Researcher: The target is a DUF4176 domain-containing protein from Olsenella, possibly just one domain of it: MGIGTTYLPIGSVVELKGGERPLMVAAVMARDGNSGRLWDYMGYPYPEGRRDVASDYFFDGDMIESLLHLGYFNDETMAFQSFLAEQEGEYRRQRKESRGEDRS

The starting design is an 88-residue minibinder: VKEEIKALKEMLEKYKNDEDFADYFLEEAQEVLEELKENGYIDEEIIEAFNEMMERVFIYKFNKKIGIETEDAESLIDYLLSELDELD

Predicted starting complex, target first:
Amino acid sequence: MGIGTTYLPIGSVVELKGGERPLMVAAVMARDGNSGRLWDYMGYPYPEGRRDVASDYFFDGDMIESLLHLGYFNDETMAFQSFLAEQEGEYRRQRKESRGEDRS
Amino acid sequence: VKEEIKALKEMLEKYKNDEDFADYFLEEAQEVLEELKENGYIDEEIIEAFNEMMERVFIYKFNKKIGIETEDAESLIDYLLSELDELD
Repeated sequence: MGIGTTYLPIGSVVELKGGERPLMVAAVMARDGNSGRLWDYMGYPYPEGRRDVASDYFFDGDMIESLLHLGYFNDETMAFQSFLAEQEGEYRRQRKESRGEDRS
Repeated sequence: VKEEIKALKEMLEKYKNDEDFADYFLEEAQEVLEELKENGYIDEEIIEAFNEMMERVFIYKFNKKIGIETEDAESLIDYLLSELDELD
């Protein structure tokens, strides 16, 4: 388990800093197909969910203001957290590249 | 399973003043669940209890990381020890 890194399980509901409505987490380490950028999360508006393709909201963990609900949690959740911890370093590097922050 | 629960309680007592106790608990509890699965599917009540404890610790850890209101560590540890006592 990586220290200081914890990804929310899908189905978690959050409020973002400055956001107008809650989002339900639907993916982690997600790529925005329009920009090619990687984000910590992708989510859908709560309560209506994904009504059309414009409903995909991408955000990072540091944009989260509060956790309203933790998604379904069982032993598979923790096993996936271990996998994500193993991927964290490479994901962070690729995320930087995807945003043009690491163009060497 | 009783030996693994006992070890987990001892770990909590040893590290209850360590700010990283939540990480230690999640890691150790996950190892216990993995061992139970390797020895065959066991009592569903025990697996469910572990998932509930781990879920509460996970929420504590996340809320503390993002700087929002969460229960204090002492209350969480008291809860965990009480739940483990019922399983032991």

How does it sit?

Modeller: All structures and binding effects here are computed, not measured. The binder presents its second and third helices. On helix 2, L26 and Q30 meet the target's M78, and K37 forms a salt bridge with the target's D75. On helix 3, N51, M54, E55 and I59 line the target's stretch from L70 to D75. Further along, F58 lies among the target's T6, L8, P9, L70, F73, M78 and Q81, and F62 against its L8, I64 and L67.

Researcher: What do the substitutions Q30F and I68E do together?

Modeller: The variant is predicted to bind better and becomes the current lead. Q30 hydrogen-bonds to the target's S82 and M78 backbone; F30 gives up those bonds and rests against M78 and A79. In a binder loop, I68 only grazes the target, whereas E68 settles against its S66. A ring plausibly suits the nonpolar M78 and A79, but either substitution could be responsible.

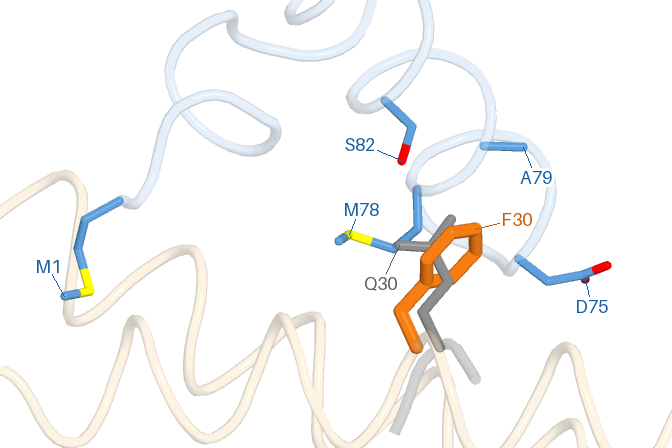
Q30F near the target's M78, A79 and S82, with the old side chain gray, the new one orange and target residues blue. Each close-up shows one of several predicted models, with close polar atoms joined by dashes; some don't hold up in repeat predictions, and the text doesn't count them.

Researcher: What about N51Q, M54Y and F62Y on that lead?

Modeller: The predicted effect is negative. Q51 loses its predecessor's hold on the target's N74 and D75, Y54 keeps F73 but not M78, and Y62 no longer reaches I64. The pose shifts, and the binder's F30 contacts and K37 salt bridge go too. The blame cannot be assigned to one substitution.

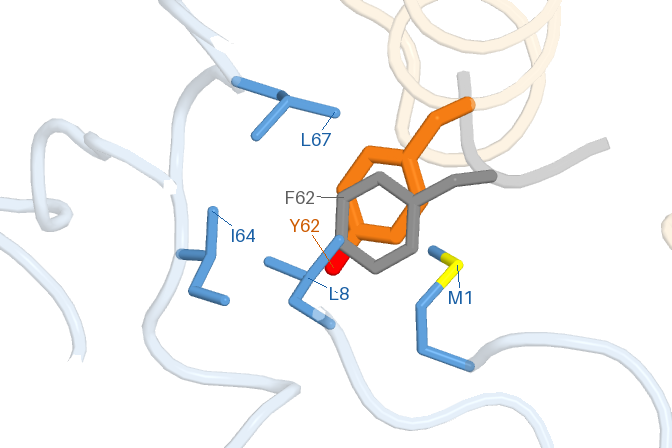
F62Y with the target's L8, I64 and L67.

Researcher: And D20N, N51I and K65E?

Modeller: Predicted affinity is higher, and all three carry forward into the current lead. Loop residue 20, previously without a steady contact, now meets the target's I3. I51 trades a hydrogen bond to the target's D75 backbone for nonpolar contact with F73, while staying against N74. K65 only skims the target's T6, but E65 hydrogen-bonds to both its side chain and backbone, as a carboxylate is well equipped to do. Their separate contributions are unknown.

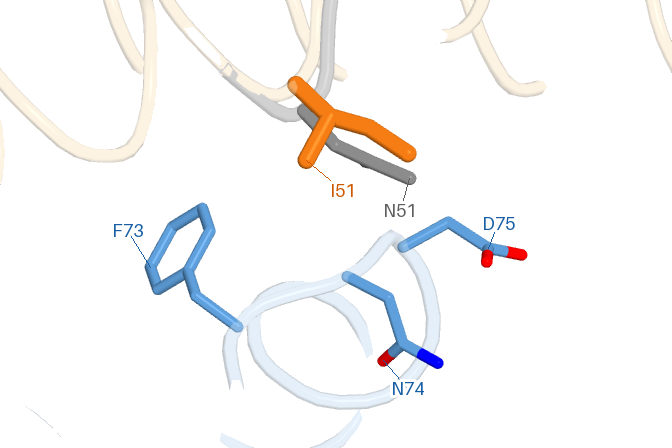
N51I with the target's F73, N74 and D75.

Researcher: How does D23V fare?

Modeller: It is predicted to bind far worse. D23, on helix 2, lies against the target's I3, while V23 meets Q81 instead. The binder's I51 also loses the target's N74, and its E65 sits less snugly against T6. Valine's poor fit to helices may disturb the seating.

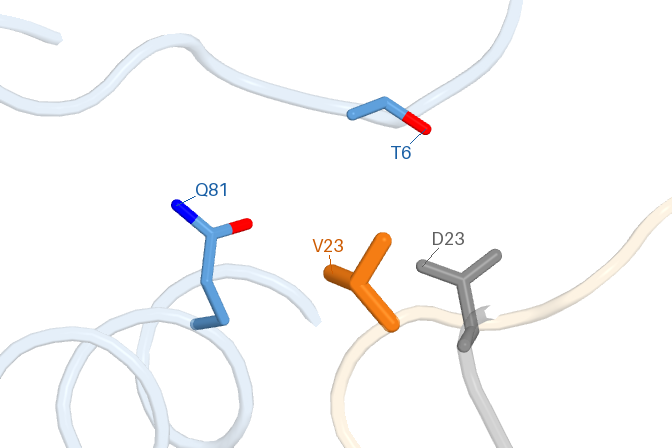
D23V with the target's T6 and Q81, the old binder laid onto the new pose.

Researcher: What happens with E38A?

Modeller: Predicted affinity is essentially unchanged, so the lead keeps E38. Neither side chain at this helix 2 position contacts the target steadily, which probably explains the indifference.

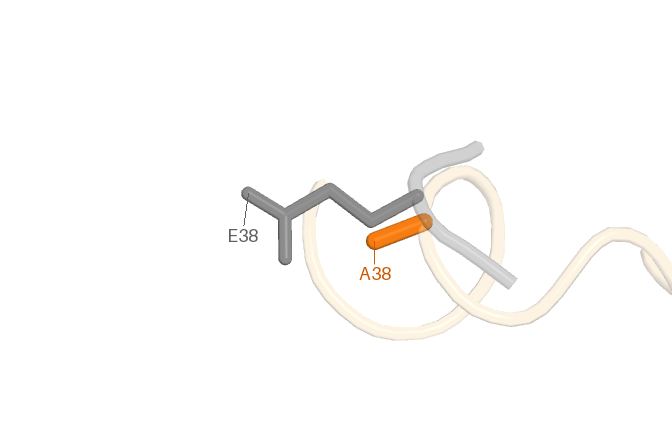
E38A, with no target residue close enough to be drawn.

Researcher: What does M54H do?

Modeller: It is predicted to weaken binding greatly. M54 rests against the target's F73; H54 touches both F73 and M78, while the binder's L26 loses M78. Other contacts appear without compensating. A rigid, polar ring may suit this nonpolar patch less well than flexible methionine.

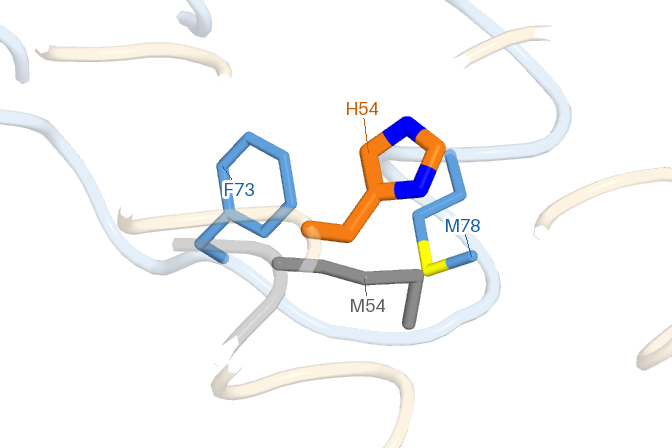
M54H with the target's F73 and M78.

Researcher: Suppose F30Q, I51Q and E55R come together.

Modeller: That variant is predicted to bind worse. Q30 keeps the target's M78 but drops A79, Q51 keeps N74 but drops F73, and R55 keeps F73 but drops L70. Each gives up a nonpolar partner, a plausible cost, though the charge reversal at 55 could also matter.

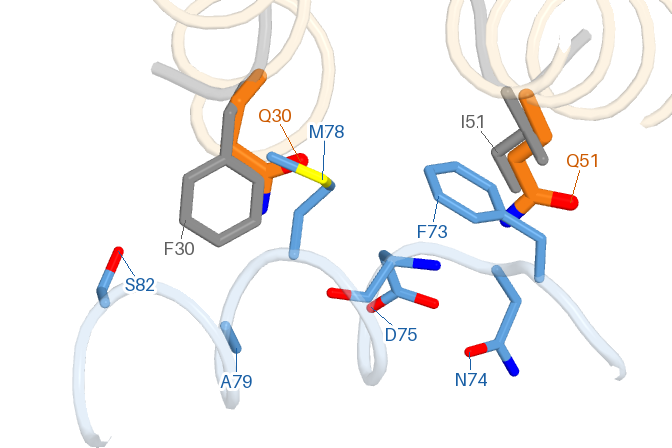
F30Q and I51Q with the target's F73, N74, M78 and A79.

Researcher: And M54T alone?

Modeller: Predicted affinity is lower. Like histidine, threonine adds the target's M78 to the existing F73 contact while the binder's L26 loses M78. This short, branched, polar side chain probably cannot reproduce methionine's fit between these neighbours.

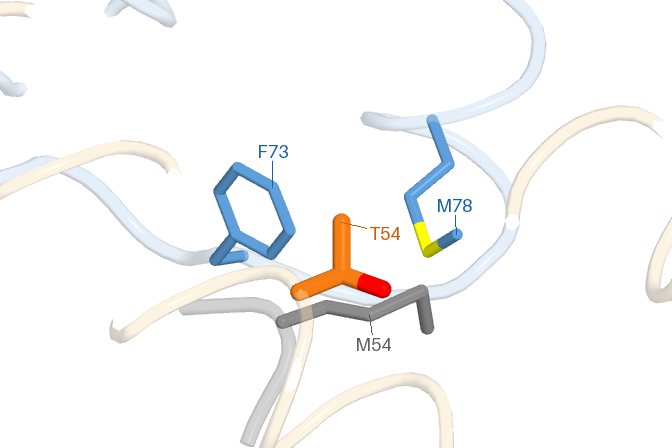
M54T with the target's F73 and M78.

Researcher: What is the effect of L26H?

Modeller: The predicted effect is strongly negative. L26 leans against the target's M78, but H26 finds no steady partner. The binder's D23 and F30 also lose the target's I3 and A79, respectively. I infer that leucine's nonpolar contact helps seat helix 2.

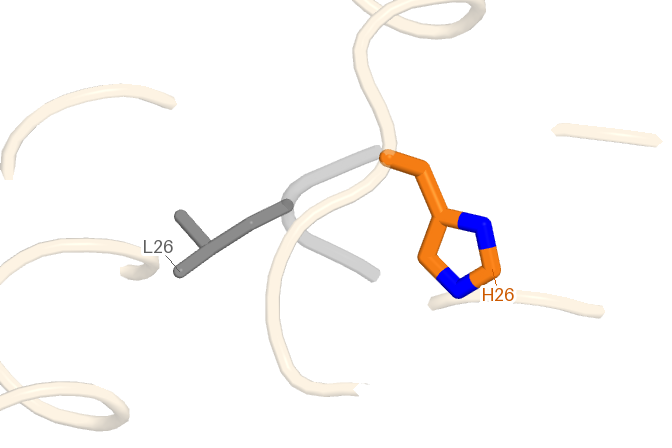
L26H, with the old binder laid onto the new pose and no target residue close enough to be drawn.

Researcher: How about F62L?

Modeller: This substitution is predicted to weaken binding. L62 retains the target's T6, L8 and L67 but not I64, and the binder's E65 loses its hold on T6, hydrogen bonds included. Leucine is still nonpolar, so the ring's size and shape seem to matter, perhaps for positioning this end of helix 3.

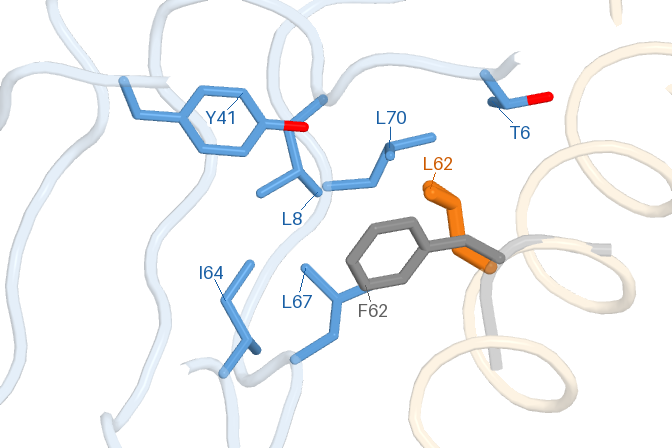
F62L with the target's T6, L8, I64 and L67.

Researcher: What comes of N20Y, I51W and E65L?

Modeller: Predicted affinity is far lower. Y20 loses the target's I3, and L65 meets I3 instead of hydrogen-bonding to T6. W51 spreads beyond the target's F73 and N74 onto D75 and M78, while the pose shifts and the binder's F30 leaves M78 and A79. Tryptophan may be crowding that site, but the lost hydrogen bonds are another candidate.

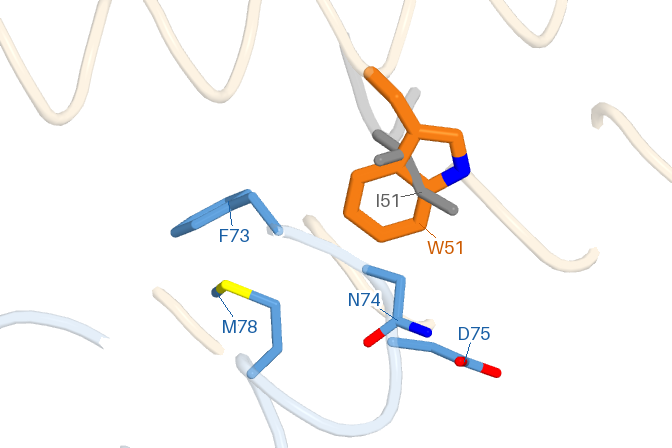
I51W with the target's F73, N74, D75 and M78.

Researcher: And the combination F30Y, M54I and E55Y?

Modeller: It is predicted to bind much worse. Y30 keeps the target's M78 but swaps A79 for S82. I54 adds M78 to F73, and Y55 adds a hydrogen bond to the target's L70 backbone. Meanwhile the binder's L26 loses M78. That echoes M54H and M54T, making position 54 a suspect, although this variant doesn't isolate it.

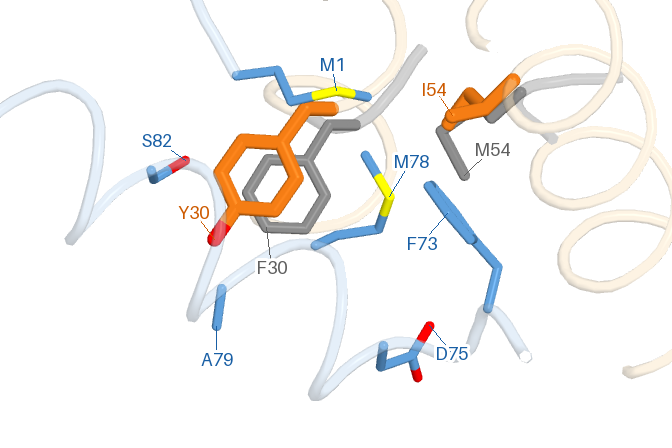
F30Y and M54I with the target's F73, M78, A79 and S82.

Researcher: What does F58L do?

Modeller: The predicted effect is large and negative. In the current lead, F58 sits among the target's T6, P9, L70, F73 and Q81. L58 keeps all but Q81. That modest difference hardly explains the size of the drop; leucine probably fills the space less completely than a flat ring.

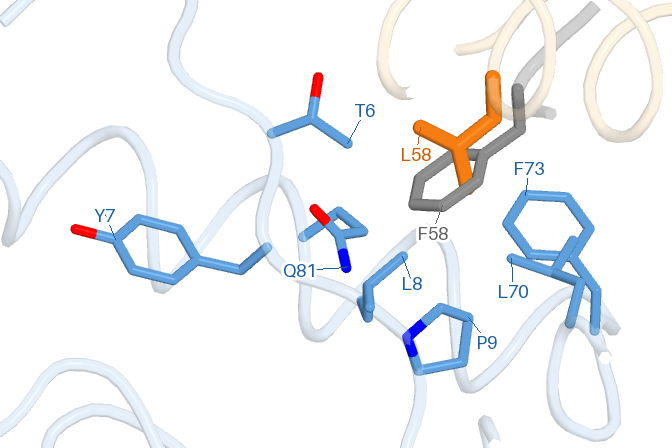
F58L with the target's T6, P9, L70, F73 and Q81.

Researcher: And L26K?

Modeller: That variant is predicted to bind far worse. Like histidine, lysine loses the target's M78 and gains no steady partner. The binder's D23 and F30 again lose the target's I3 and A79, and its M54 leaves F73. Both results suggest that position 26 needs a nonpolar side chain.

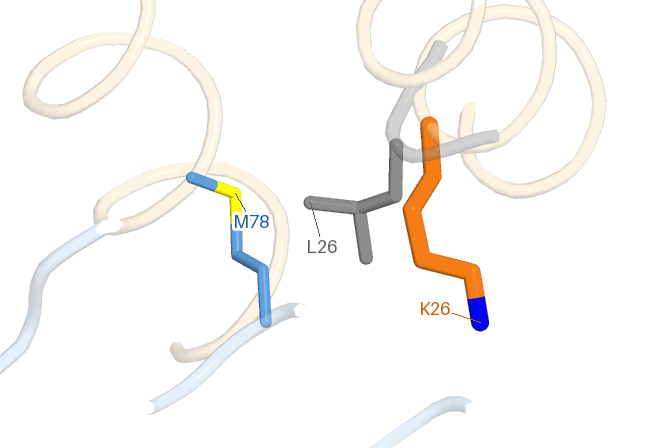
L26K with the target's M78.

Researcher: How does F58W compare with the current lead?

Modeller: Its predicted affinity is much lower. W58 keeps all of phenylalanine's partners and adds the target's Y7 and L8, so lost contacts don't explain it. Taken with F58L, this suggests a closely sized site, which leucine underfills and tryptophan strains.

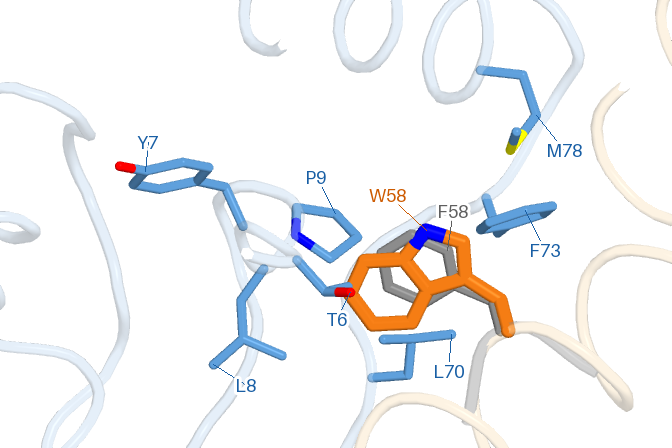
F58W with the target's T6, Y7, L8, P9, L70 and F73.

Researcher: What about N63K?

Modeller: It is predicted to strengthen binding, and the variant becomes the current lead. Both side chains at this helix 3 position only brush the target's L67, so direct contact doesn't explain the gain. Nearby, the binder's E68 regains the target's S66 and hydrogen-bonds to the L67 backbone, while its K61 loses a hydrogen bond to T6. Lysine may act indirectly, by settling the loop or adding positive charge to an acidic binder.

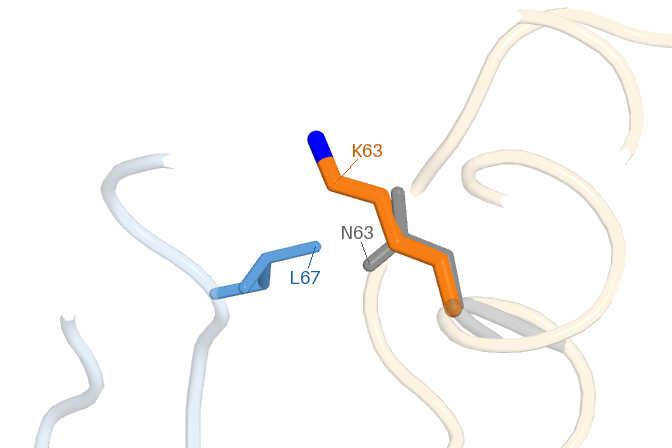
N63K with the target's L67.

Researcher: What does F62Y do by itself on this lead?

Modeller: The predicted effect is about neutral, and F62 stays. Y62 keeps the target's T6, L8 and L67 but loses I64, and the binder's E55 and E65 fit less closely against L70 and T6, respectively. Since leucine also loses I64 yet is predicted to bind worse, the aromatic ring probably matters more than that contact.

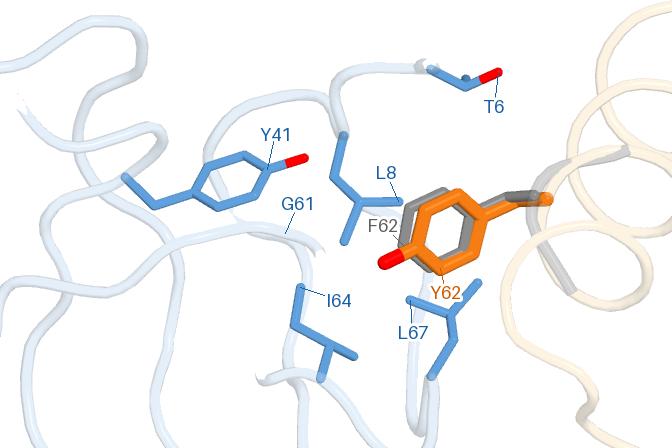
F62Y with the target's T6, L8, I64 and L67.

Researcher: And E68F?

Modeller: The variant is predicted to bind worse. F68 spreads over the target's I64, E65 and S66 but cannot make glutamate's side-chain hydrogen bond to the L67 backbone. The binder's F62 and I66 also lose the target's I64 and S66, respectively. This strand seems better served by a polar partner than by a bulky ring.

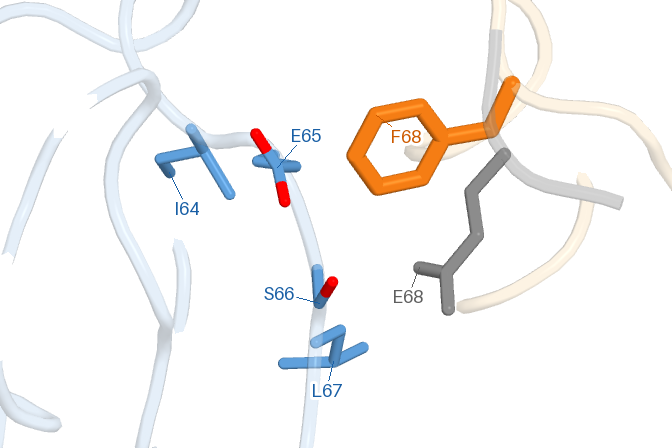
E68F with the target's I64, E65, S66 and L67.

Researcher: What do F30I, K37Q and E55V give?

Modeller: Their combined predicted effect is negative. I30 keeps the target's M78 but exchanges A79 for D75, and neutral Q37 gives up the salt bridge to D75. V55 retains the target's L70 and F73, while the binder's L26 loses M78. A looser helix 2 is a reasonable explanation, but no single substitution can be blamed.

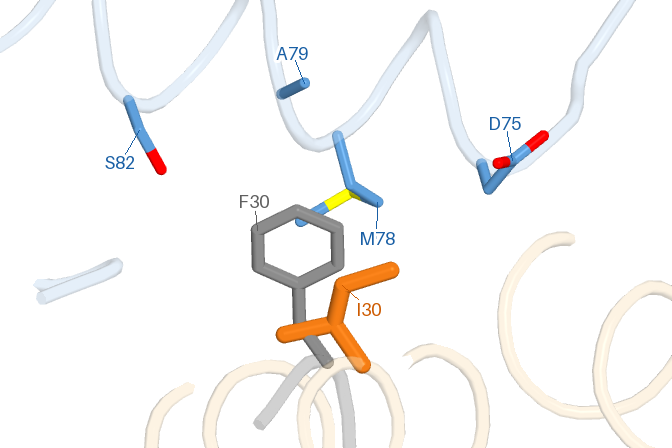
F30I with the target's D75, M78, A79 and S82.

Researcher: Which design is best overall?

Modeller: The one carrying D20N, Q30F, N51I, N63K, K65E and I68E. It is predicted to bind far better than the start, and its modelled interface is confident.

Its sequence is: VKEEIKALKEMLEKYKNDENFADYFLEEAFEVLEELKENGYIDEEIIEAFIEMMERVFIYKFKKEIGEETEDAESLIDYLLSELDELD

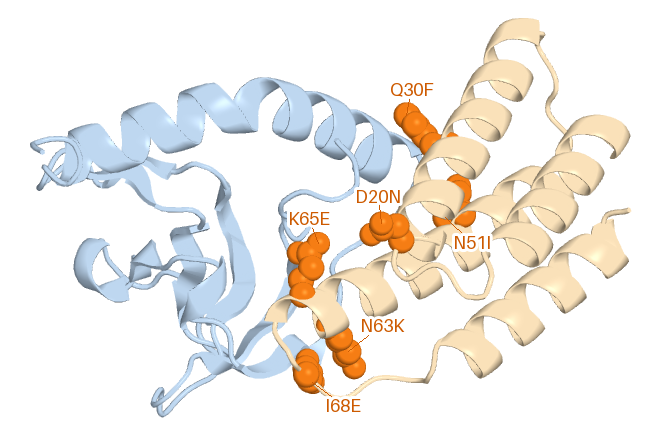
The whole final complex, with the target pale blue, the binder pale orange and side chains that differ from the start as orange spheres.

Researcher: So what does this target want from a binder?

Modeller: The predictions favor a closely fitted nonpolar centre. The clearest preferences are for binder L26 against the target's M78, M54 against F73 and M78, and F58 among T6, P9, L70, F73 and Q81. Position 62 favors an aromatic ring, phenylalanine or tyrosine, beside the target's L8 and L67. F30 over the target's M78 and A79, and I51 beside its F73, fit this pattern, though their support comes only from combined substitutions.

Around that centre, the predictions favor polar residues: binder D23 by the target's I3, E68 bonding to its L67 backbone, and K63, whose benefit seems indirect. The best design also has N20 by the target's I3, E65 bonding to its T6 and K37 paired with its D75, none of them tested alone.

They argue against polar or charged side chains at 26, histidine or threonine at 54, a smaller or larger residue at 58, valine at 23, leucine at 62 and phenylalanine at 68. Touching more of the target is not enough: several such substitutions lower predicted affinity, often while a neighbour loses its place.